# Side-chain requirements of a minibinder against an EthD domain

The binder covers a surface where helices meet β-strands on an EthD domain-containing protein from *Rhizorhabdus*. Here the target offers a nonpolar patch of methionine and phenylalanine, accessible backbone groups and a border of charged residues. All structures and outcomes below are computed, not measured.

Target sequence, possibly one domain of the protein: MAYKMVTLLRKRDDLSLEQFRRDYEGRHALLGRRVLQGRAIRYERRYIEPFAPDATGSADHHVLLEVWYADKAACEGAMAWLTSDAVAQEIAEDEELIFDRSATRFYVVADEIETPGIADPA

Starting 88-residue minibinder: DDDDEAEEDRRRLILLVRLLNRFQRPTPEARALRRRIEKRIEEAADGGEVFDLDSDEDYQELLSSMSDDALDNYESFYDHFFGDDDDR

Computed backbone of the complex, before any changes:
Amino acid sequence: MAYKMVTLLRKRDDLSLEQFRRDYEGRHALLGRRVLQGRAIRYERRYIEPFAPDATGSADHHVLLEVWYADKAACEGAMAWLTSDAVAQEIAEDEELIFDRSATRFYVVADEIETPGIADPA
Amino acid sequence: DDDDEAEEDRRRLILLVRLLNRFQRPTPEARALRRRIEKRIEEAADGGEVFDLDSDEDYQELLSSMSDDALDNYESFYDHFFGDDDDR
Repeated sequence: MAYKMVTLLRKRDDLSLEQFRRDYEGRHALLGRRVLQGRAIRYERRYIEPFAPDATGSADHHVLLEVWYADKAACEGAMAWLTSDAVAQEIAEDEELIFDRSATRFYVVADEIETPGIADPA
Repeated sequence: DDDDEAEEDRRRLILLVRLLNRFQRPTPEARALRRRIEKRIEEAADGGEVFDLDSDEDYQELLSSMSDDALDNYESFYDHFFGDDDDR
């Protein structure tokens, strides 16, 4: 059973959404692929926006990052690797180019519950 | 046995301190505080001692700079490294 991390990421205020997406997909995601290669089993970025566009000072996040691991141990090993001296500084410096890192939040998906047949006609 | 436990505690404490890097801006000041804490953890482990991270003043300083929701989010990872869930 896969073990999933969700990370909420906020773009820097001085980047447009278009610039942020270009920099994330064109540079940062390549770094992410390299450091996660062989450790994660799936790596996806979902670009999100508020449904009601209230821009007043909210700490809104612009990406829901999802990373799947084979199990809890694989996830913990990846976390140890990503924070290791080998890669942590490179990751942090690259993140500072596009994210407001004070807003980053990390979650483990404890459970995912499917609702079979929800799309079926009533 | 004791060496294995101290080494495991060292690894988990180091990981916990290093995770603060993912919640904070990478300022030289924050980095220096984390490195001092890591050094003390390493020194305690070298002496076969259990480091008391919660009593470390530099650690408490790093935590005090975090918003309540960031701190709650960070503290949830303590359970991933030190929590006792093996009975379930």

Each mutant is made from, and compared with, the working design, meaning the best so far. Its edits carry forward only where stated.

## 1. R25N/N73I

Binder Arg25, in a loop, forms a salt bridge with target Glu96. Binder Asn73, on helix 4, lies against target Arg105 and Phe106 and hydrogen-bonds to the latter's backbone. Predicted binding is weaker, and the mutant cannot be placed reliably. Either edit could be responsible, since asparagine lacks the charge and isoleucine has no hydrogen-bonding side chain.

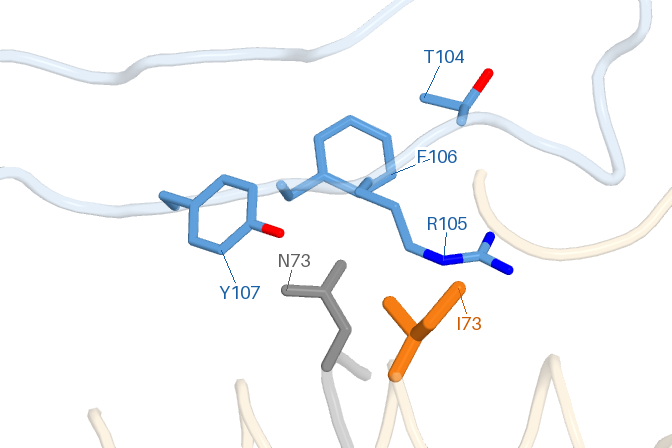
N73I near target Arg105 and Phe106, with the old side chain gray, the new one orange and target residues blue. Only one of the repeated predictions is pictured each time, with dashes for its possible hydrogen bonds; some don't hold up in repeat predictions, and the text doesn't count them.

## 2. F77M

Phe77, on binder helix 4, touches target Met5, Met79 and Phe106. Computed binding goes up, and F77M joins the working design. Methionine keeps only the Phe106 contact, while binder His80 gains a backbone hydrogen bond to target Lys72. A slimmer, more flexible side chain may let the helix settle better.

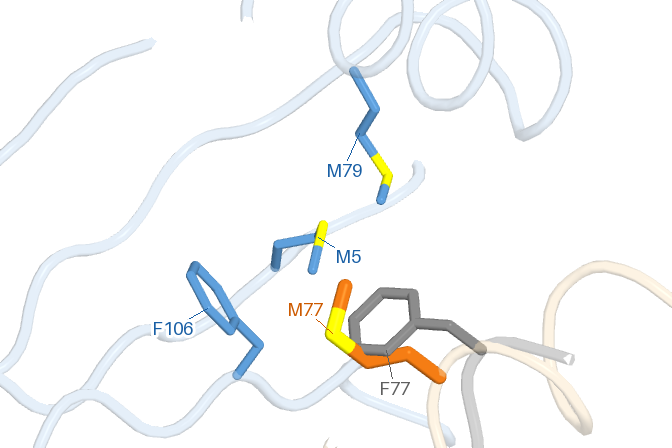
F77M with target Met5, Met79 and Phe106.

## 3. R18H/M77R

Arg18, on binder helix 1, rests on target Thr83, and binder Met77 on target Phe106. The calculation strongly disfavors this mutant and yields no dependable complex. Pressing a charge into the nonpolar patch is a plausible cost, although the histidine may contribute.

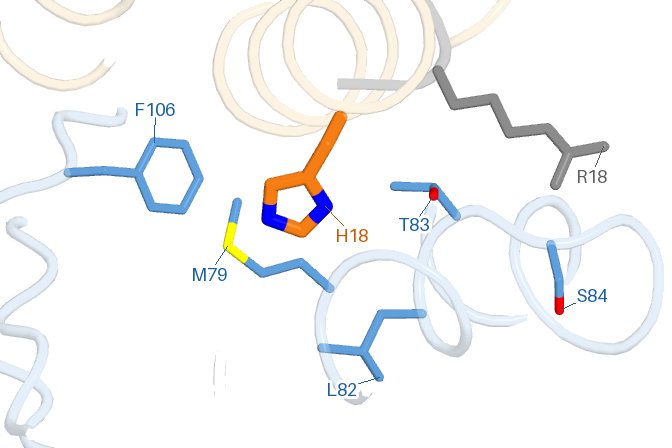
R18H, laid onto the earlier design's pose, near target Met79, Thr83 and Ser84.

## 4. R22Q/A70Y

Arg22, on binder helix 1, contacts target Thr83 and Phe106 and pairs with Glu95, but lies near the target's similarly charged Arg101. Binder Ala70, on helix 4, grazes target Arg105. Predicted binding is much weaker, and the bound arrangement is uncertain. The lost charge pair or crowding by tyrosine could be the cause.

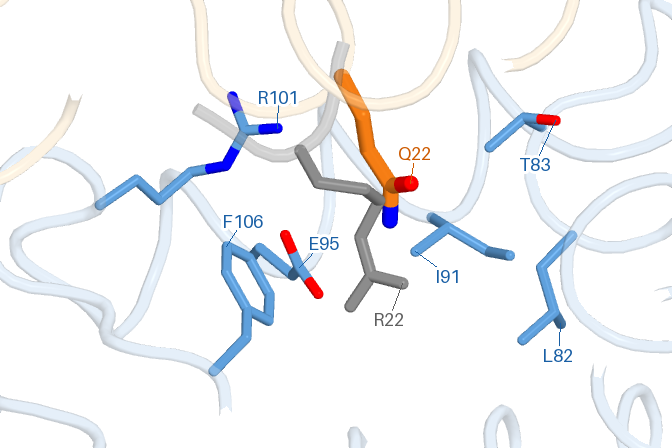
R22Q among target Thr83, Glu95, Arg101 and Phe106.

## 5. R18L/A70E

Binder Arg18 leans on target Thr83, while binder Ala70 just reaches target Arg105. Computed binding goes down sharply. Glutamate might in principle pair with Arg105, but no trustworthy geometry emerges, leaving the decline unexplained by contacts.

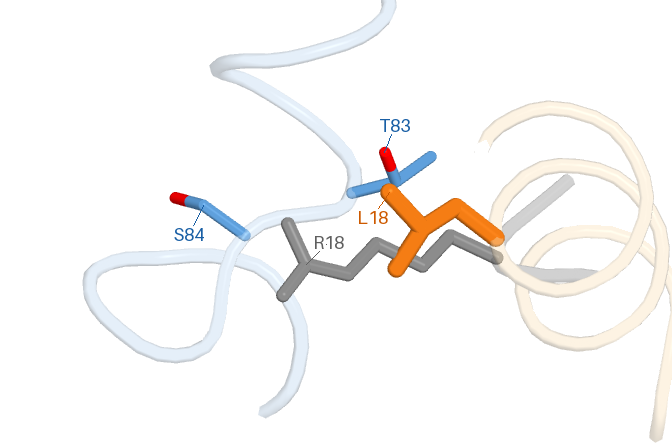
R18L beside target Thr83 and Ser84.

## 6. R22Q/F23L

Arg22 and Phe23, neighbors on binder helix 1, both touch target Phe106, and the arginine also pairs with target Glu95. The mutant is predicted to bind far more weakly, with no clear placement. Altering both residues may loosen the cover over the target's aromatic ring.

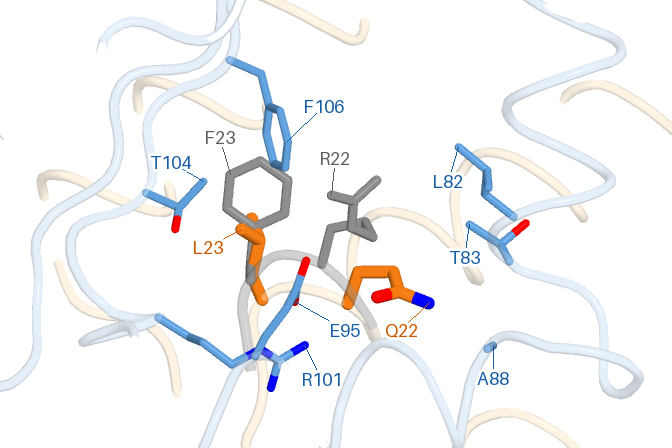
R22Q/F23L with target Thr83, Glu95, Arg101 and Phe106.

## 7. F23L/A70K

Binder Phe23 meets target Phe106, and binder Ala70 brushes target Arg105. Predicted binding falls steeply, and the new contacts cannot be read with confidence. Leucine gives up aromatic packing and lysine brings positive charge toward Arg105, so either could hurt.

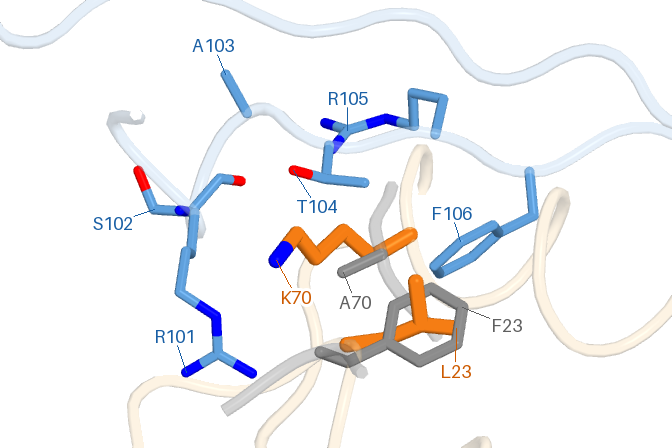
F23L/A70K alongside target Arg101 through Phe106.

## 8. N73W/F81V

Binder Asn73 hydrogen-bonds to the backbone of target Phe106. Farther along helix 4, Phe81 nestles among target Tyr3, Lys72, Cys75, Glu76 and Met79. This pair is heavily disfavored by the calculation, which finds no convincing docking. Tryptophan may be too bulky beside the strand, and valine too short to replace the ring.

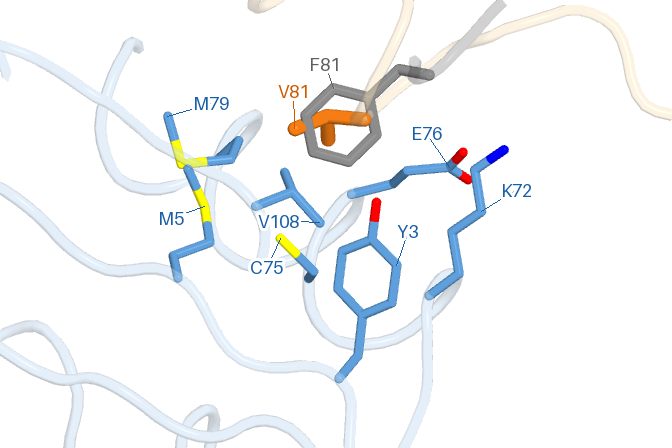
F81V with target Tyr3, Lys72, Cys75, Glu76 and Met79.

## 9. N21S/R22L

Asn21, on binder helix 1, makes a backbone hydrogen bond to target Arg101. Binder Arg22 sits near that same positive residue while pairing with target Glu95. Predicted binding is stronger, and both edits are kept.

Ser21 preserves the hydrogen bond. Leu22 still covers target Thr83 and Phe106 and adds its own backbone bond to Arg101. Elsewhere, binder Pro26 gains a backbone bond to target Gln89, and binder Phe81 leaves target Tyr3. Relief of charge repulsion may outweigh the lost salt bridge, though the two edits' contributions are not separated.

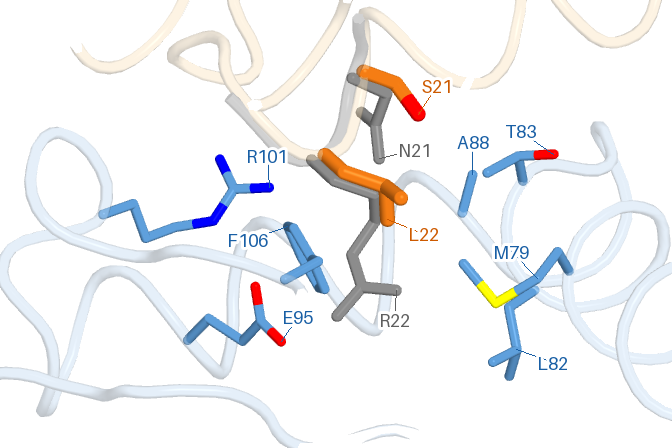
N21S/R22L near target Thr83, Glu95, Arg101 and Phe106.

## 10. L22I/F81A

Binder Leu22 lies on target Thr83 and Phe106, and binder Phe81 on target Cys75 and Glu76. Computed binding drops greatly. Isoleucine retains leucine's contacts, whereas alanine scarcely reaches the target. Binder Phe82 now touches target Glu76, but binder His80 loses its bond to target Lys72. The missing ring seems the likelier cause, although β-branched isoleucine also suits helices less well.

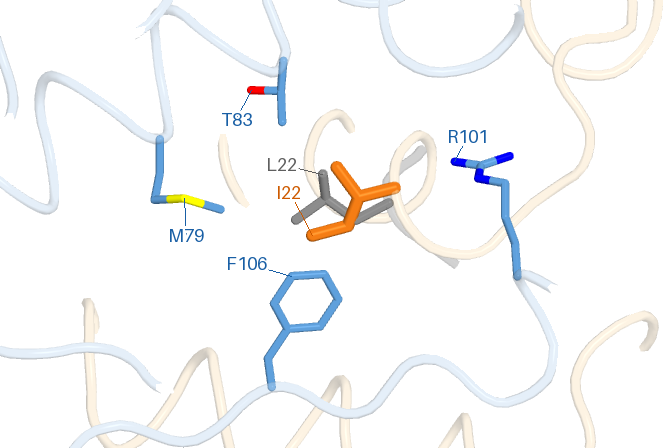
L22I with target Met79, Thr83, Arg101 and Phe106.

## 11. R18N

Binder Arg18 sits against target Thr83. With asparagine there, the design is predicted to bind more weakly. The new residue still touches Thr83, so the contacts do not explain the difference.

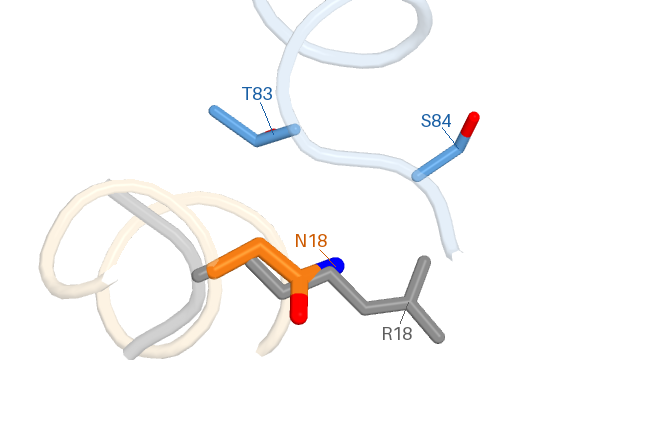
R18N beside target Thr83 and Ser84.

## 12. R18N/N73Q

Binder Arg18 contacts target Thr83, while binder Asn73 touches target Arg105 and bonds to the Phe106 backbone. The calculation favors this mutant, which becomes the working design.

Asn18 stays on Thr83, and Gln73 hydrogen-bonds to the backbones of both target Thr104 and Phe106. Arg31 and Arg35 of binder helix 2 engage target Asp85, while binder Leu19 parts from target Met79. Because R18N alone is disfavored, the gain probably depends on glutamine, whose extra methylene may improve its reach to the backbone.

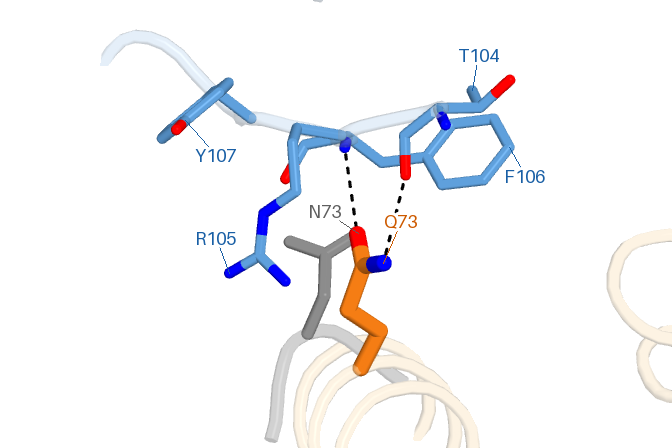
N73Q alongside target Thr104, Arg105 and Phe106.

## 13. P26Q/E49Q

Pro26, in a binder loop, fits against target Ala92, Glu93 and Glu96 and makes a backbone bond to Gln89. Binder Glu49, in another loop, has no lasting target contact. Predicted binding is far weaker. Gln26 touches only Ala92, Gln49 remains unengaged, and binder Arg31 and Arg35 lose contacts with target Asp85. These losses point toward the proline edit.

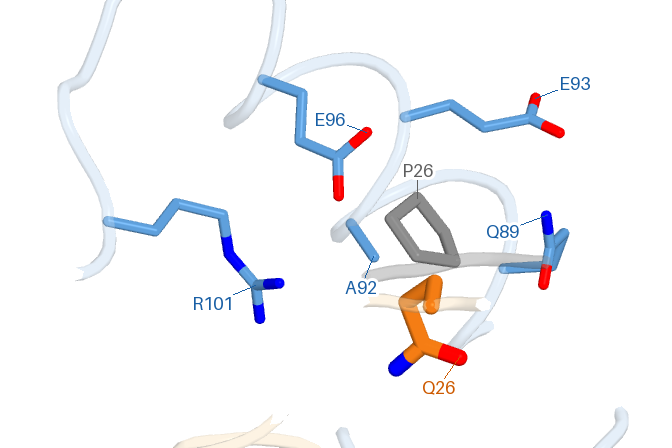
P26Q with target Gln89, Ala92, Glu93 and Glu96.

## 14. N18R/M77F

These edits restore starting residues where binder Asn18 touches target Thr83 and binder Met77 touches target Phe106. Computed binding goes down markedly. Yet arginine adds a contact with target Ser84, and phenylalanine one with target Met5, so lost contacts are no explanation. Mutants 2 and 11 suggest that Phe77 is the poorer fit.

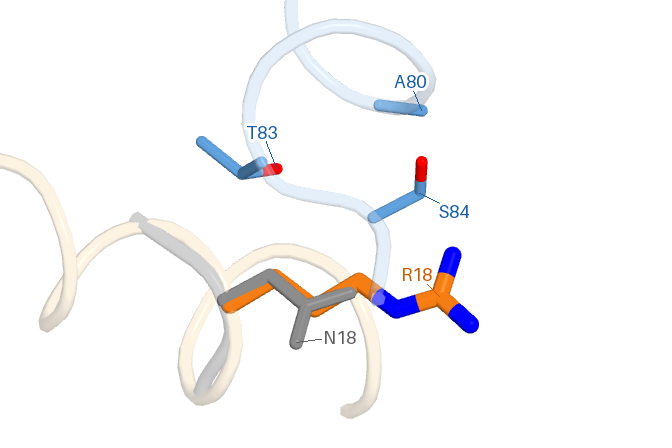
N18R near target Ala80, Thr83 and Ser84.

## 15. P26Q

Binder Pro26, which lies along the target helix from Gln89 to Glu96, is now edited alone. The mutant is predicted to bind much more weakly. Glutamine keeps only target Ala92. Binder Arg31 trades its bonds with target Asp85 for one to Gln89, and binder Leu19 regains target Met79. This edit thus suffices for a large loss, perhaps because proline's rigid ring both shapes the loop and fits the helix.

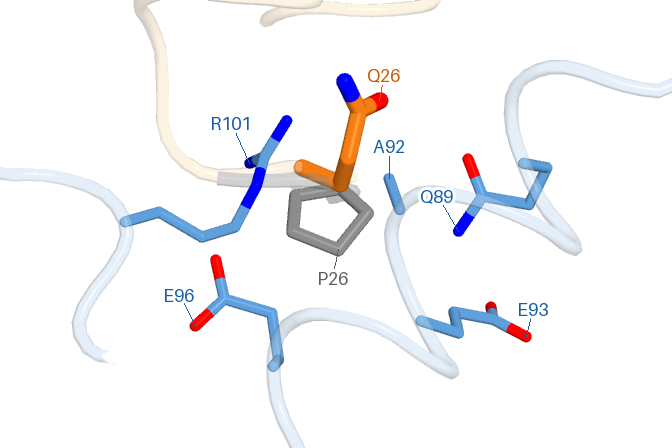
P26Q facing target Gln89, Ala92, Glu93 and Glu96.

## 16. P26Q/E38R

Binder Pro26 rests on target Ala92, Glu93 and Glu96, whereas Glu38, on binder helix 2, has no steady target partner. The calculation strongly disfavors the combination. Arg38 forms a salt bridge with target Asp85, but binder Arg31 loses its bonds there, and Gln26 again touches only Ala92. The new pair apparently replaces an existing one without making up for the proline.

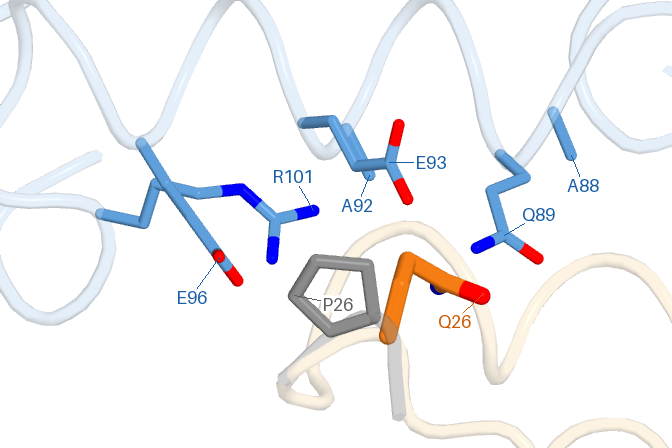
P26Q near target Ala88, Gln89, Ala92 and Glu96.

## The final design and the target's preferences

The best design is mutant 12, which carries R18N/N21S/R22L/N73Q/F77M and is predicted to bind far more tightly than the start, with a confidently modelled interface.

Final sequence: DDDDEAEEDRRRLILLVNLLSLFQRPTPEARALRRRIEKRIEEAADGGEVFDLDSDEDYQELLSSMSDDALDQYESMYDHFFGDDDDR

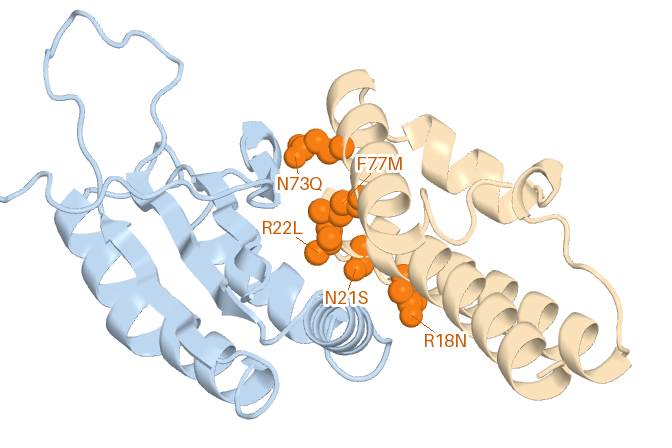
The final complex, with the target pale blue, the binder pale orange and side chains that differ from the start as orange spheres.

The predictions favor nonpolar cover over target Phe106, supplied by binder Leu22, Phe23 and Met77, with methionine preferred to phenylalanine at 77. They also favor polar contacts around it: binder Gln73 reaches the backbone of target Thr104 and Phe106, and binder residues 21, 22 and 24 make backbone bonds to target Arg101. Against the target's helices, the favored binder keeps a rigid proline at 26 and a large ring at 81. Its charges complement their surroundings, with Arg31 and Arg35 facing target Asp85, and Asp69 facing target Arg105.

The calculations argue most directly against glutamine at binder position 26. Less certainly, because the evidence comes from paired edits, they discourage arginine at 22 or 77, smaller residues at 23 or 81, hydrophobic residues at 73, and bulky or charged replacements for Ala70.